Side-chain preferences of a nanobody modelled against archaeal prefoldin subunit beta

The target is the beta subunit of archaeal prefoldin, a chaperone that holds unfolded proteins.

Target sequence: MSDGMSDPRERIQMLAGQLQNAMQQLQTIDTQIREIQATIDALEVQDESRPVYRQIGPLLLEVEDRTILKDELESSLQTLSEHMERVQKSEAEIRELYEQSIKTLESQ

The site considered here is helical, formed by two stretches of the chain that carry charged, polar and aliphatic side chains. The binder is a 124-residue nanobody with three binding loops, CDR1 to CDR3.

Starting nanobody: EVQLVESGGGLVKPGGSLRLSCAASGFTFEYFVVAWFRQAPGKEREFVSAIRNERKIYYADSVKGRFTISRDNAKNSLYLQMNSLRAEDTAVYYCAARPLGKGDPDDPDGYKYWGQGTLVTVSS

Folding the sequences together gives this model.
């Protein structure tokens, strides 16, 4: 009886797909972190006398309390940084399995 | 595996200077706040300085004006330029890293990764 998990070529193909997905997730998270960090940096240099706006759907609303907005952005950075670490750890584990599977196949 | 490896410690006379380095690997260095802590024998670990980016730099009061922290994200490296060294600066200096987000940069409990330390001795 054939077990799909025991077929080394199918396993290698599955792991390669998982690696590709993890790498795409890392790129997406990286982009989000960079955008949020740039937003925080811009907020910190904005003259306090100038208004700050945020887009909520079709509306452009003036931010009443910039401290609260900054706190929300910092919390988002923390969440994304933690997510990035989890995906990086998963990618490293998948990469190790992928490389071991290649090594096993080559020894046959 | 995450590694933080300090270097540049040594013996120096009061008034002298040293530059510490910390080489990081195994994580996305750019997205971490990185810091120096120090611990003298028999004392608790003490915050020295932290850097998120060139606009977010923190110093303990005892080192302001004498120490300069910097980072090079391309080299995954953290630096501490220590000038006008005093006997009370004698300690093991540790490199540490914490994720971006909320939290006081001087709280050691917020730091996830730690180096093994490099000894700085300031003595006549």
């Amino acid at each position: 009886m054939s077990d799909g998990m025991s077929d080394p070529r199918e396993r290698i193909q599955m792991l390669a797909g998982q690696l590709q997905n993890a790498m795409q997730q890392l790129q997406t998270i990286d982009t989000q972190i960079r955008e949020i960090q740039a937003t925080i940096d811009a907020l910190e240099v904005q003259d306090e006398s100038r208004p700050v706006y945020r887009q909520i759907g079709p509306l452009l609303l003036e931010v009443e309390d910039r401290t609260i907005l900054k706190d929300e952005l910092e919390s988002s950075l923390q969440t994304l940084s933690e997510h990035m670490e989890r995906v990086q750890k998963s990618e490293a584990e998948i990469r190790e399995l992928y490389e071991q599977s290649i090594k096993t196949l080559e020894s046959q | 595996e995450v590694q933080l490896v300090e270097s540049g410690g040594g013996l120096v006379k009061p008034g002298g200077s040293l530059r510490l380095s910390c080489a990081a690997s195994g994580f996305t260095f750019e997205y971490f706040v990185v810091a120096w802590f120090r611990q003298a024998p028999g004392k608790e670990r003490e915050f020295v300085s932290a850097i998120r980016n060139e606009r977010k730099i923190y110093y303990a009061d005892s080192v302001k004006g004498r120490f300069t922290i910097s980072r090079d994200n391309a080299k995954n490296s953290l630096y501490l330029q220590m000038n006008s060294l005093r006997a009370e600066d004698t300690a093991v200096y540790y490199c540490a890293a914490r994720p971006l987000g909320k939290g006081d940069p001087d709280d050691p409990d917020g730091y996830k990764y730690w180096g093994q330390g490099t000894l700085v001795t300031v003595s006549s």

Residues are numbered sequentially along each chain, not by an antibody scheme. All structures and changes in binding are computed predictions, and none is measured in the laboratory. Each step applies mutations to the best nanobody so far, called the template, and is judged against it.

1. The Arg55His, Leu100Tyr variant, modelled in complex with the target, is seemingly a weaker binder. CDR2 gives up a positive charge and CDR3 exchanges an aliphatic side chain for a larger aromatic one. Neither the template nor the variant is placed reliably on the target, so contacts cannot explain the result.

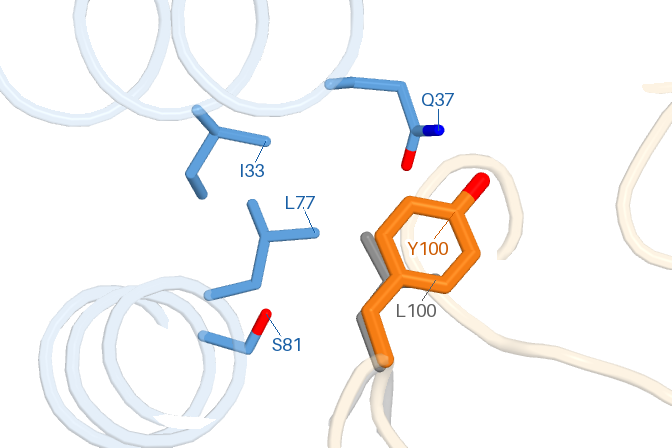
Leu100Tyr is shown with target Ile33, Gln37, Leu77 and Ser81, the old side chain in gray, the new in orange and the target residues in blue. In every panel, a dashed line is a polar contact in that particular model; only those that persist from model to model count as bonds in the text.

2. For the Phe32His, Leu100Gln, Tyr113Gly variant, the predicted affinity declines. Two hydrophobic side chains in CDR1 and CDR3 become polar, and the end of CDR3 loses a ring. Lost nonpolar surface may matter, but there is no dependable pose against which to check this.

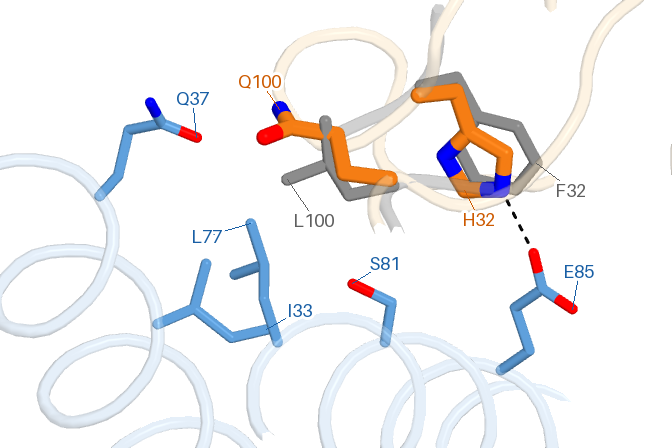
Leu100Gln and Phe32His are shown with target Gln37, Leu77, Ser81 and Glu85.

3. With Thr28Tyr, Tyr31Leu and Phe32Gly introduced, the computed affinity falls. CDR1 gains one aromatic ring and loses two, and the glycine may loosen the loop. The binding geometry remains too uncertain to interpret.

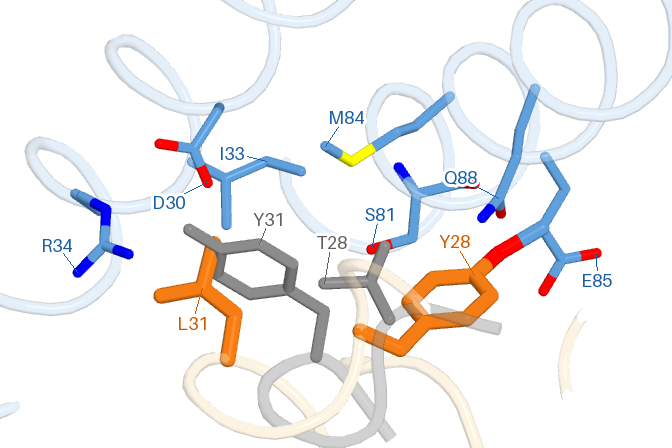
Tyr31Leu and Thr28Tyr are shown with target Asp30, Ile33, Met84 and Gln88.

4. The Arg52Phe, Lys112Phe variant is modelled as a weaker binder. Phenyl rings replace positive charges in CDR2 and CDR3, which may be unhelpful against an acidic target, although neither complex is defined well enough to say.

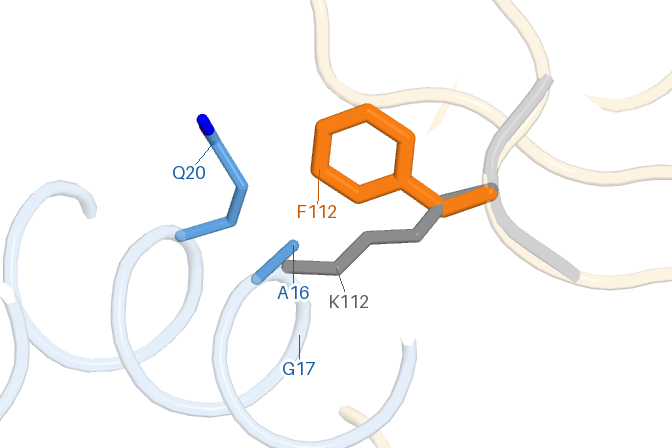
Lys112Phe is shown with target Ala16, Gly17 and Gln20, the old binder laid onto the new pose.

5. For the Lys56Arg, Arg98Lys, Pro99Tyr variant, the predicted affinity improves, and a credible pose emerges. In CDR2, Arg56 forms salt bridges with target Asp41, Glu44 and Glu74, a cluster well suited to its broad guanidinium group. In CDR3, Tyr99 lies against target Ser81, Glu82 and Glu85 and hydrogen bonds to the last, while Lys98 makes no persistent contact. Either new anchor could account for the gain, but their effects are not separated. All three mutations enter the template.

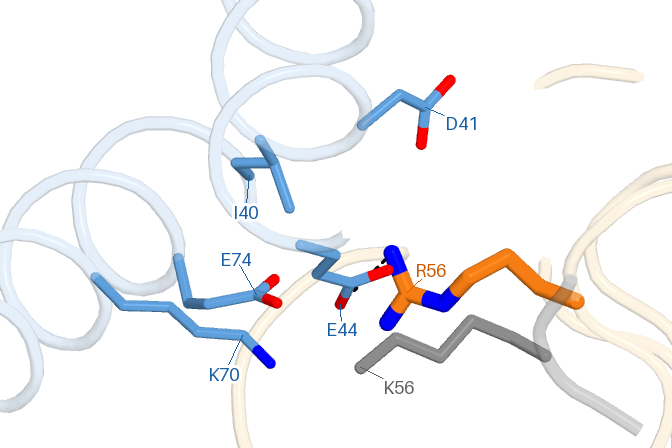
Lys56Arg is shown with target Asp41, Glu44, Lys70 and Glu74.

6. With Tyr31Asp, Arg52Phe and Leu100Asn introduced, the expected affinity falls sharply. In the template, Tyr31 hydrogen bonds to target Asp30 and rests on Ile33 and Met84, Arg52 pairs with target Glu74, and Leu100 sits against target Gln37 and Leu77. The variant has no reliable placement. Plausibly the small polar replacements cannot cover the nonpolar patch, and the new aspartate is repelled by target Asp30.

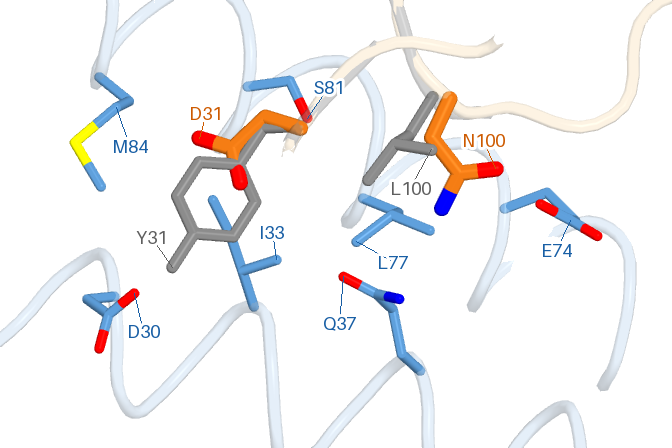
Tyr31Asp and Leu100Asn, laid onto the earlier pose, are shown with target Asp30, Ile33, Leu77 and Met84.

7. The Phe32Asn, Tyr99Arg, Tyr113Lys variant appears in the model to bind more weakly. It removes three rings around target Glu85, which accepts hydrogen bonds from the binder's Tyr99 and Tyr113 and is grazed by its Phe32. The pose becomes uncertain, suggesting that complementary charge is no substitute for these aromatic contacts.

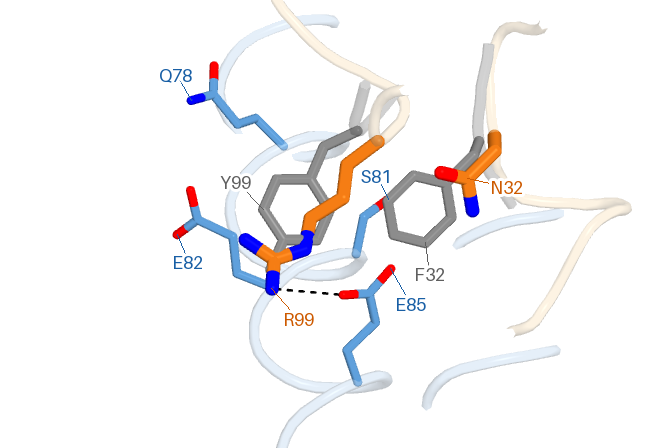
Tyr99Arg and Phe32Asn are shown with target Gln78, Ser81, Glu82 and Glu85.

8. For the Tyr31Ser, Asn53Lys, Gly101Asp variant, the computed affinity declines, and no clear pose remains. Serine keeps a hydroxyl but lacks the reach and ring of Tyr31. In the template, Asn53 only brushes target Gln37 and Asp41, and Gly101 skims target Glu74, Leu77 and Gln78, where an aspartate could meet both crowding and repulsion.

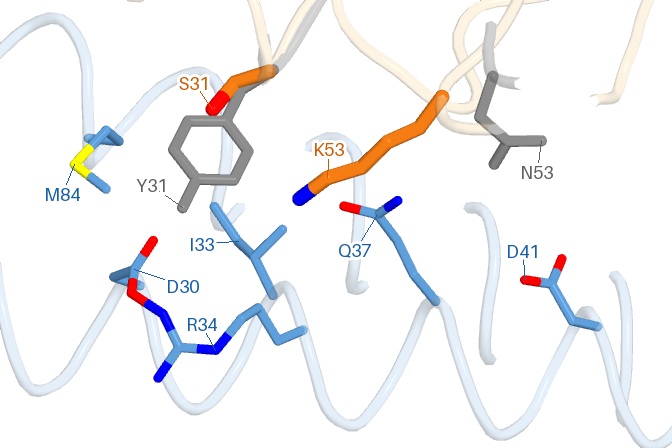
Tyr31Ser and Asn53Lys, laid onto the earlier pose, are shown with target Asp30, Gln37, Asp41 and Met84.

9. With Phe29Leu, Gly103Ala and Asp104Asn introduced, the predicted affinity rises markedly. None of these positions holds a lasting contact with the target, before or after. Elsewhere in the binder, however, Tyr31 and Leu100 gain backbone hydrogen bonds to target Ser81, and Phe32 settles against target Glu85. The effect is presumably indirect: leucine may reseat CDR1, alanine may stiffen CDR3, and asparagine removes a negative charge from a binder facing an acidic surface. The three are carried forward together.

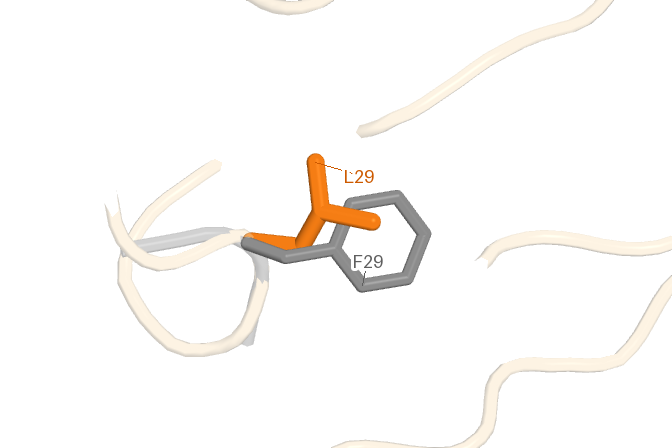
Phe29Leu is shown, with no target residue near enough to draw.

10. The Tyr31Asn, Arg55Glu variant, modelled with the target, is seemingly a weaker binder. Asn31 still touches target Met84 and finds a hydrogen bond to Gln88, but loses the tyrosine's contacts with target Asp30, Ile33 and Ser81. Glu55 puts a negative charge beside target Asp41, which the arginine touches lightly. These costs apparently outweigh the relief of a like-charge approach between binder Glu30 and target Asp30.

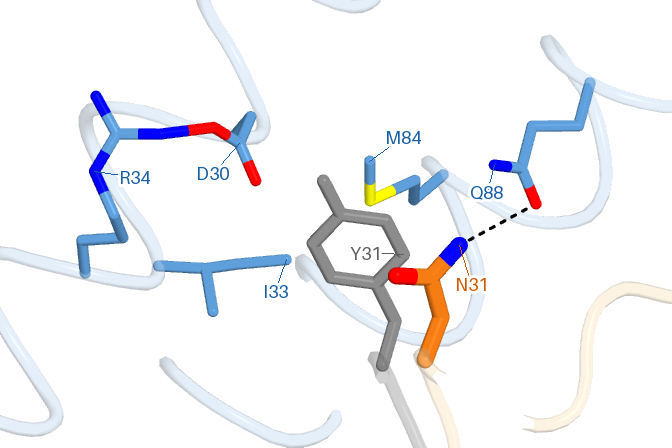
Tyr31Asn is shown with target Asp30, Ile33, Met84 and Gln88.

11. For the Phe32His, Val33Thr, Lys102Pro variant, the predicted affinity holds about steady. His32 hydrogen bonds to target Glu85 in place of the phenyl ring's packing, and binder position 33 stays out of steady contact. Pro102 preserves packing against target Glu74 but forfeits the lysine's salt bridge to target Asp71. That bridge seems dispensable, unless another change compensates for it. The template is unchanged.

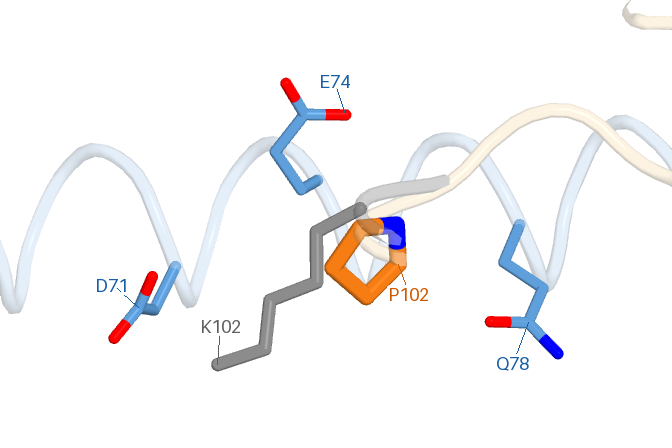
Lys102Pro is shown with target Asp71, Glu74 and Gln78.

12. With Phe32Trp, Gly101Glu and Tyr113Ser introduced, the modelled affinity falls steeply. Trp32 still meets target Glu85, and Glu101 leans on target Gln78. The binder even gains a backbone hydrogen bond from Leu100 to target Gln78 and a salt bridge from Lys112 to target Glu85. Ser113, however, loses the tyrosine's packing on target Glu85 and its hydrogen bonds to Glu85 and Lys89. That loss, or the added acid near target Glu74, may dominate, so new contacts alone do not signal a better design.

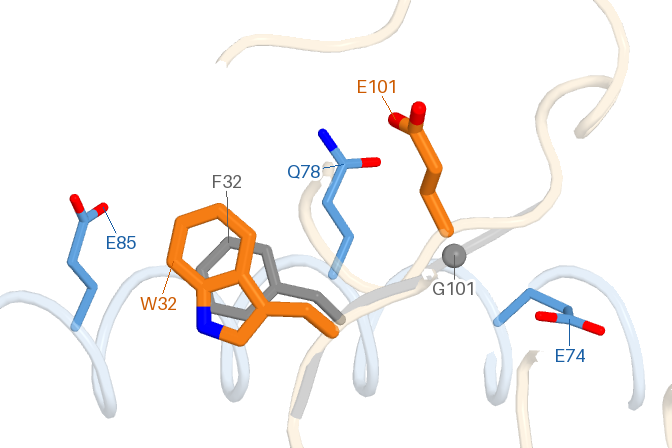
Gly101Glu and Phe32Trp are shown with target Glu74, Gln78 and Glu85.

13. The Arg52His, Tyr58His variant is modelled as a stronger binder. His52 gives up the arginine's salt bridge to target Glu74 and only grazes Gln37, while binder position 58 has no stable contact in either form. The binder's Arg56 also loses its bridge to target Asp41. The contacts do not explain the gain. Both CDR2 mutations join the template.

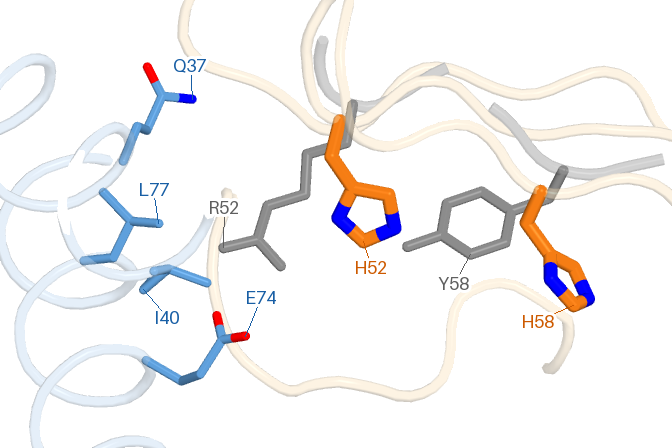
Arg52His and Tyr58His are shown with target Gln37, Ile40, Glu74 and Leu77.

14. For the Asn53Glu, Tyr99Val, Leu100Asp variant, the expected affinity declines greatly, and the pose is no longer trustworthy. Valine cannot reproduce the broad packing of Tyr99 or its hydrogen bond to target Glu85. Aspartate puts a charge where Leu100 covers target Leu77 and Ser81, and Glu53 would lie near target Asp41. Any of these could contribute.

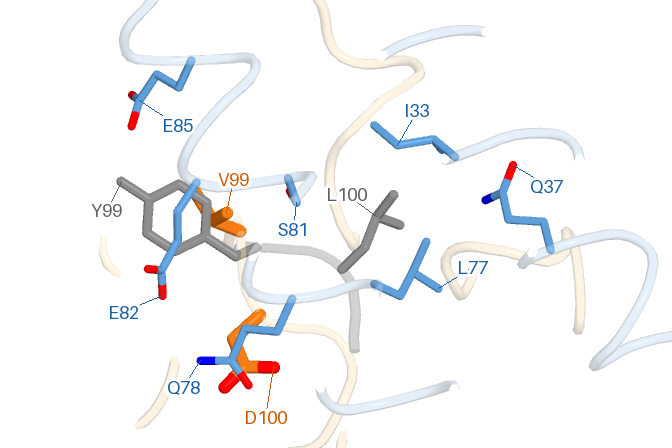
Tyr99Val and Leu100Asp, laid onto the earlier pose, are shown with target Leu77, Ser81, Glu82 and Glu85.

15. With Tyr99Arg and Gly101Thr introduced, the computed affinity drops far below that of the template, leaving no well-defined complex. As in step 7, arginine at binder position 99 accompanies a loss despite the nearby target Glu82 and Glu85. The branched threonine may also be too bulky where glycine passes target Glu74, Leu77 and Gln78.

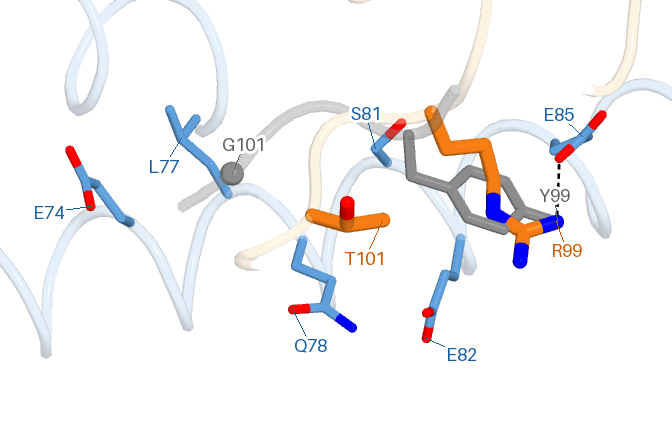
Tyr99Arg and Gly101Thr are shown with target Glu74, Gln78, Glu82 and Glu85.

16. The Tyr31Trp, Phe32Pro, Leu100Val variant is predicted to be a much weaker binder, with no settled position on the target. Tryptophan lacks the hydroxyl that Tyr31 can offer target Asp30, proline removes the ring beside target Glu85 and constrains CDR1, and valine has less reach toward target Leu77. Hydrophobic character alone seems insufficient without the matching shape.

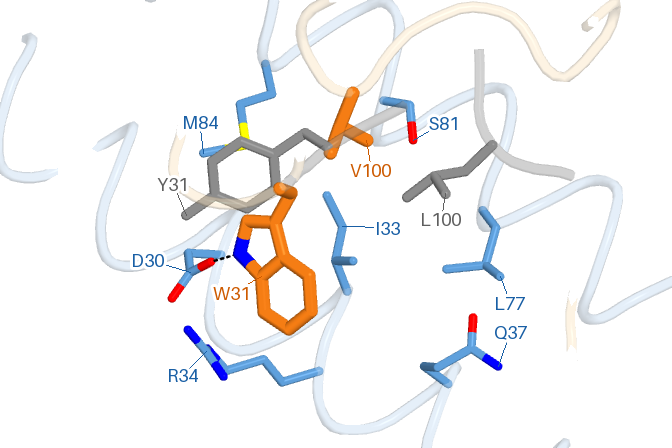
Tyr31Trp and Leu100Val are shown with target Asp30, Ile33, Leu77 and Met84.

17. For the Phe32Lys, Gly101Tyr, Lys102Asn variant, the predicted affinity declines sharply. The template's Phe32 and Lys102 rest against target Glu85 and Glu74 respectively, whereas the variant cannot be placed with confidence. A large ring at binder position 101 may obstruct the approach of CDR3, although the other mutations could share responsibility.

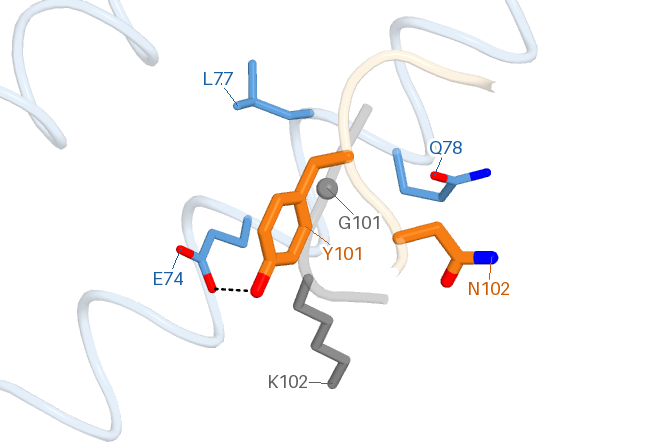
Gly101Tyr and Lys102Asn are shown with target Glu74, Leu77 and Gln78.

The best design is the template from step 13, carrying Phe29Leu, Arg52His, Lys56Arg, Tyr58His, Arg98Lys, Pro99Tyr, Gly103Ala and Asp104Asn. It is predicted to bind far better than the starting nanobody, although its interface is modelled with only moderate confidence.

Final nanobody: EVQLVESGGGLVKPGGSLRLSCAASGFTLEYFVVAWFRQAPGKEREFVSAIHNERRIHYADSVKGRFTISRDNAKNSLYLQMNSLRAEDTAVYYCAAKYLGKANPDDPDGYKYWGQGTLVTVSS

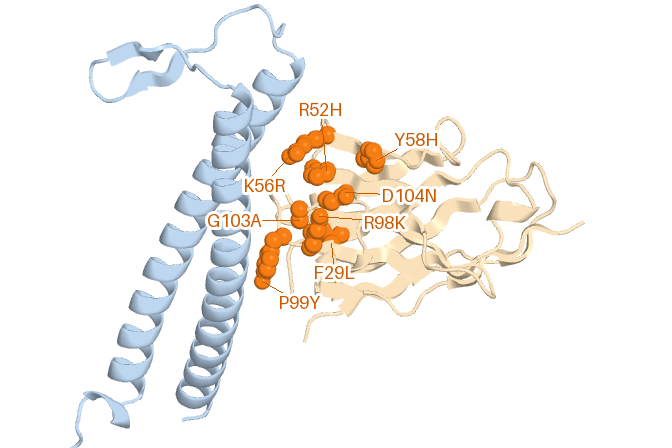
The final complex is shown with the target in pale blue, the binder in pale orange and the side chains that differ from the start as orange spheres.

The predictions favor an interface centered on binder Tyr31, Tyr99 and Leu100. Tyr31 covers target Ile33 and Met84 while hydrogen bonding to Asp30, Leu100 covers target Leu77, and both make backbone hydrogen bonds to target Ser81. Tyr99 and Tyr113 offer rings and hydrogen bonds to target Glu85, supported by a ring at binder position 32, where phenylalanine serves and histidine can be tolerated. At one edge, an arginine at binder position 56 pairs with target Glu44 and Glu74. From CDR1, Thr28 hydrogen bonds to target Gln88, and Glu30 pairs with target Arg34 despite lying close to target Asp30.

The predictions also favor keeping glycine at binder position 101, along with the mutations of steps 9 and 13, which make little or no direct contact. They disfavor new acidic side chains near the target's carboxylates, replacing the interface tyrosines even with positively charged residues, and changing the size or polarity of Leu100. Because every step combines mutations, these preferences are inferred from groups of changes, and none is established for a single residue.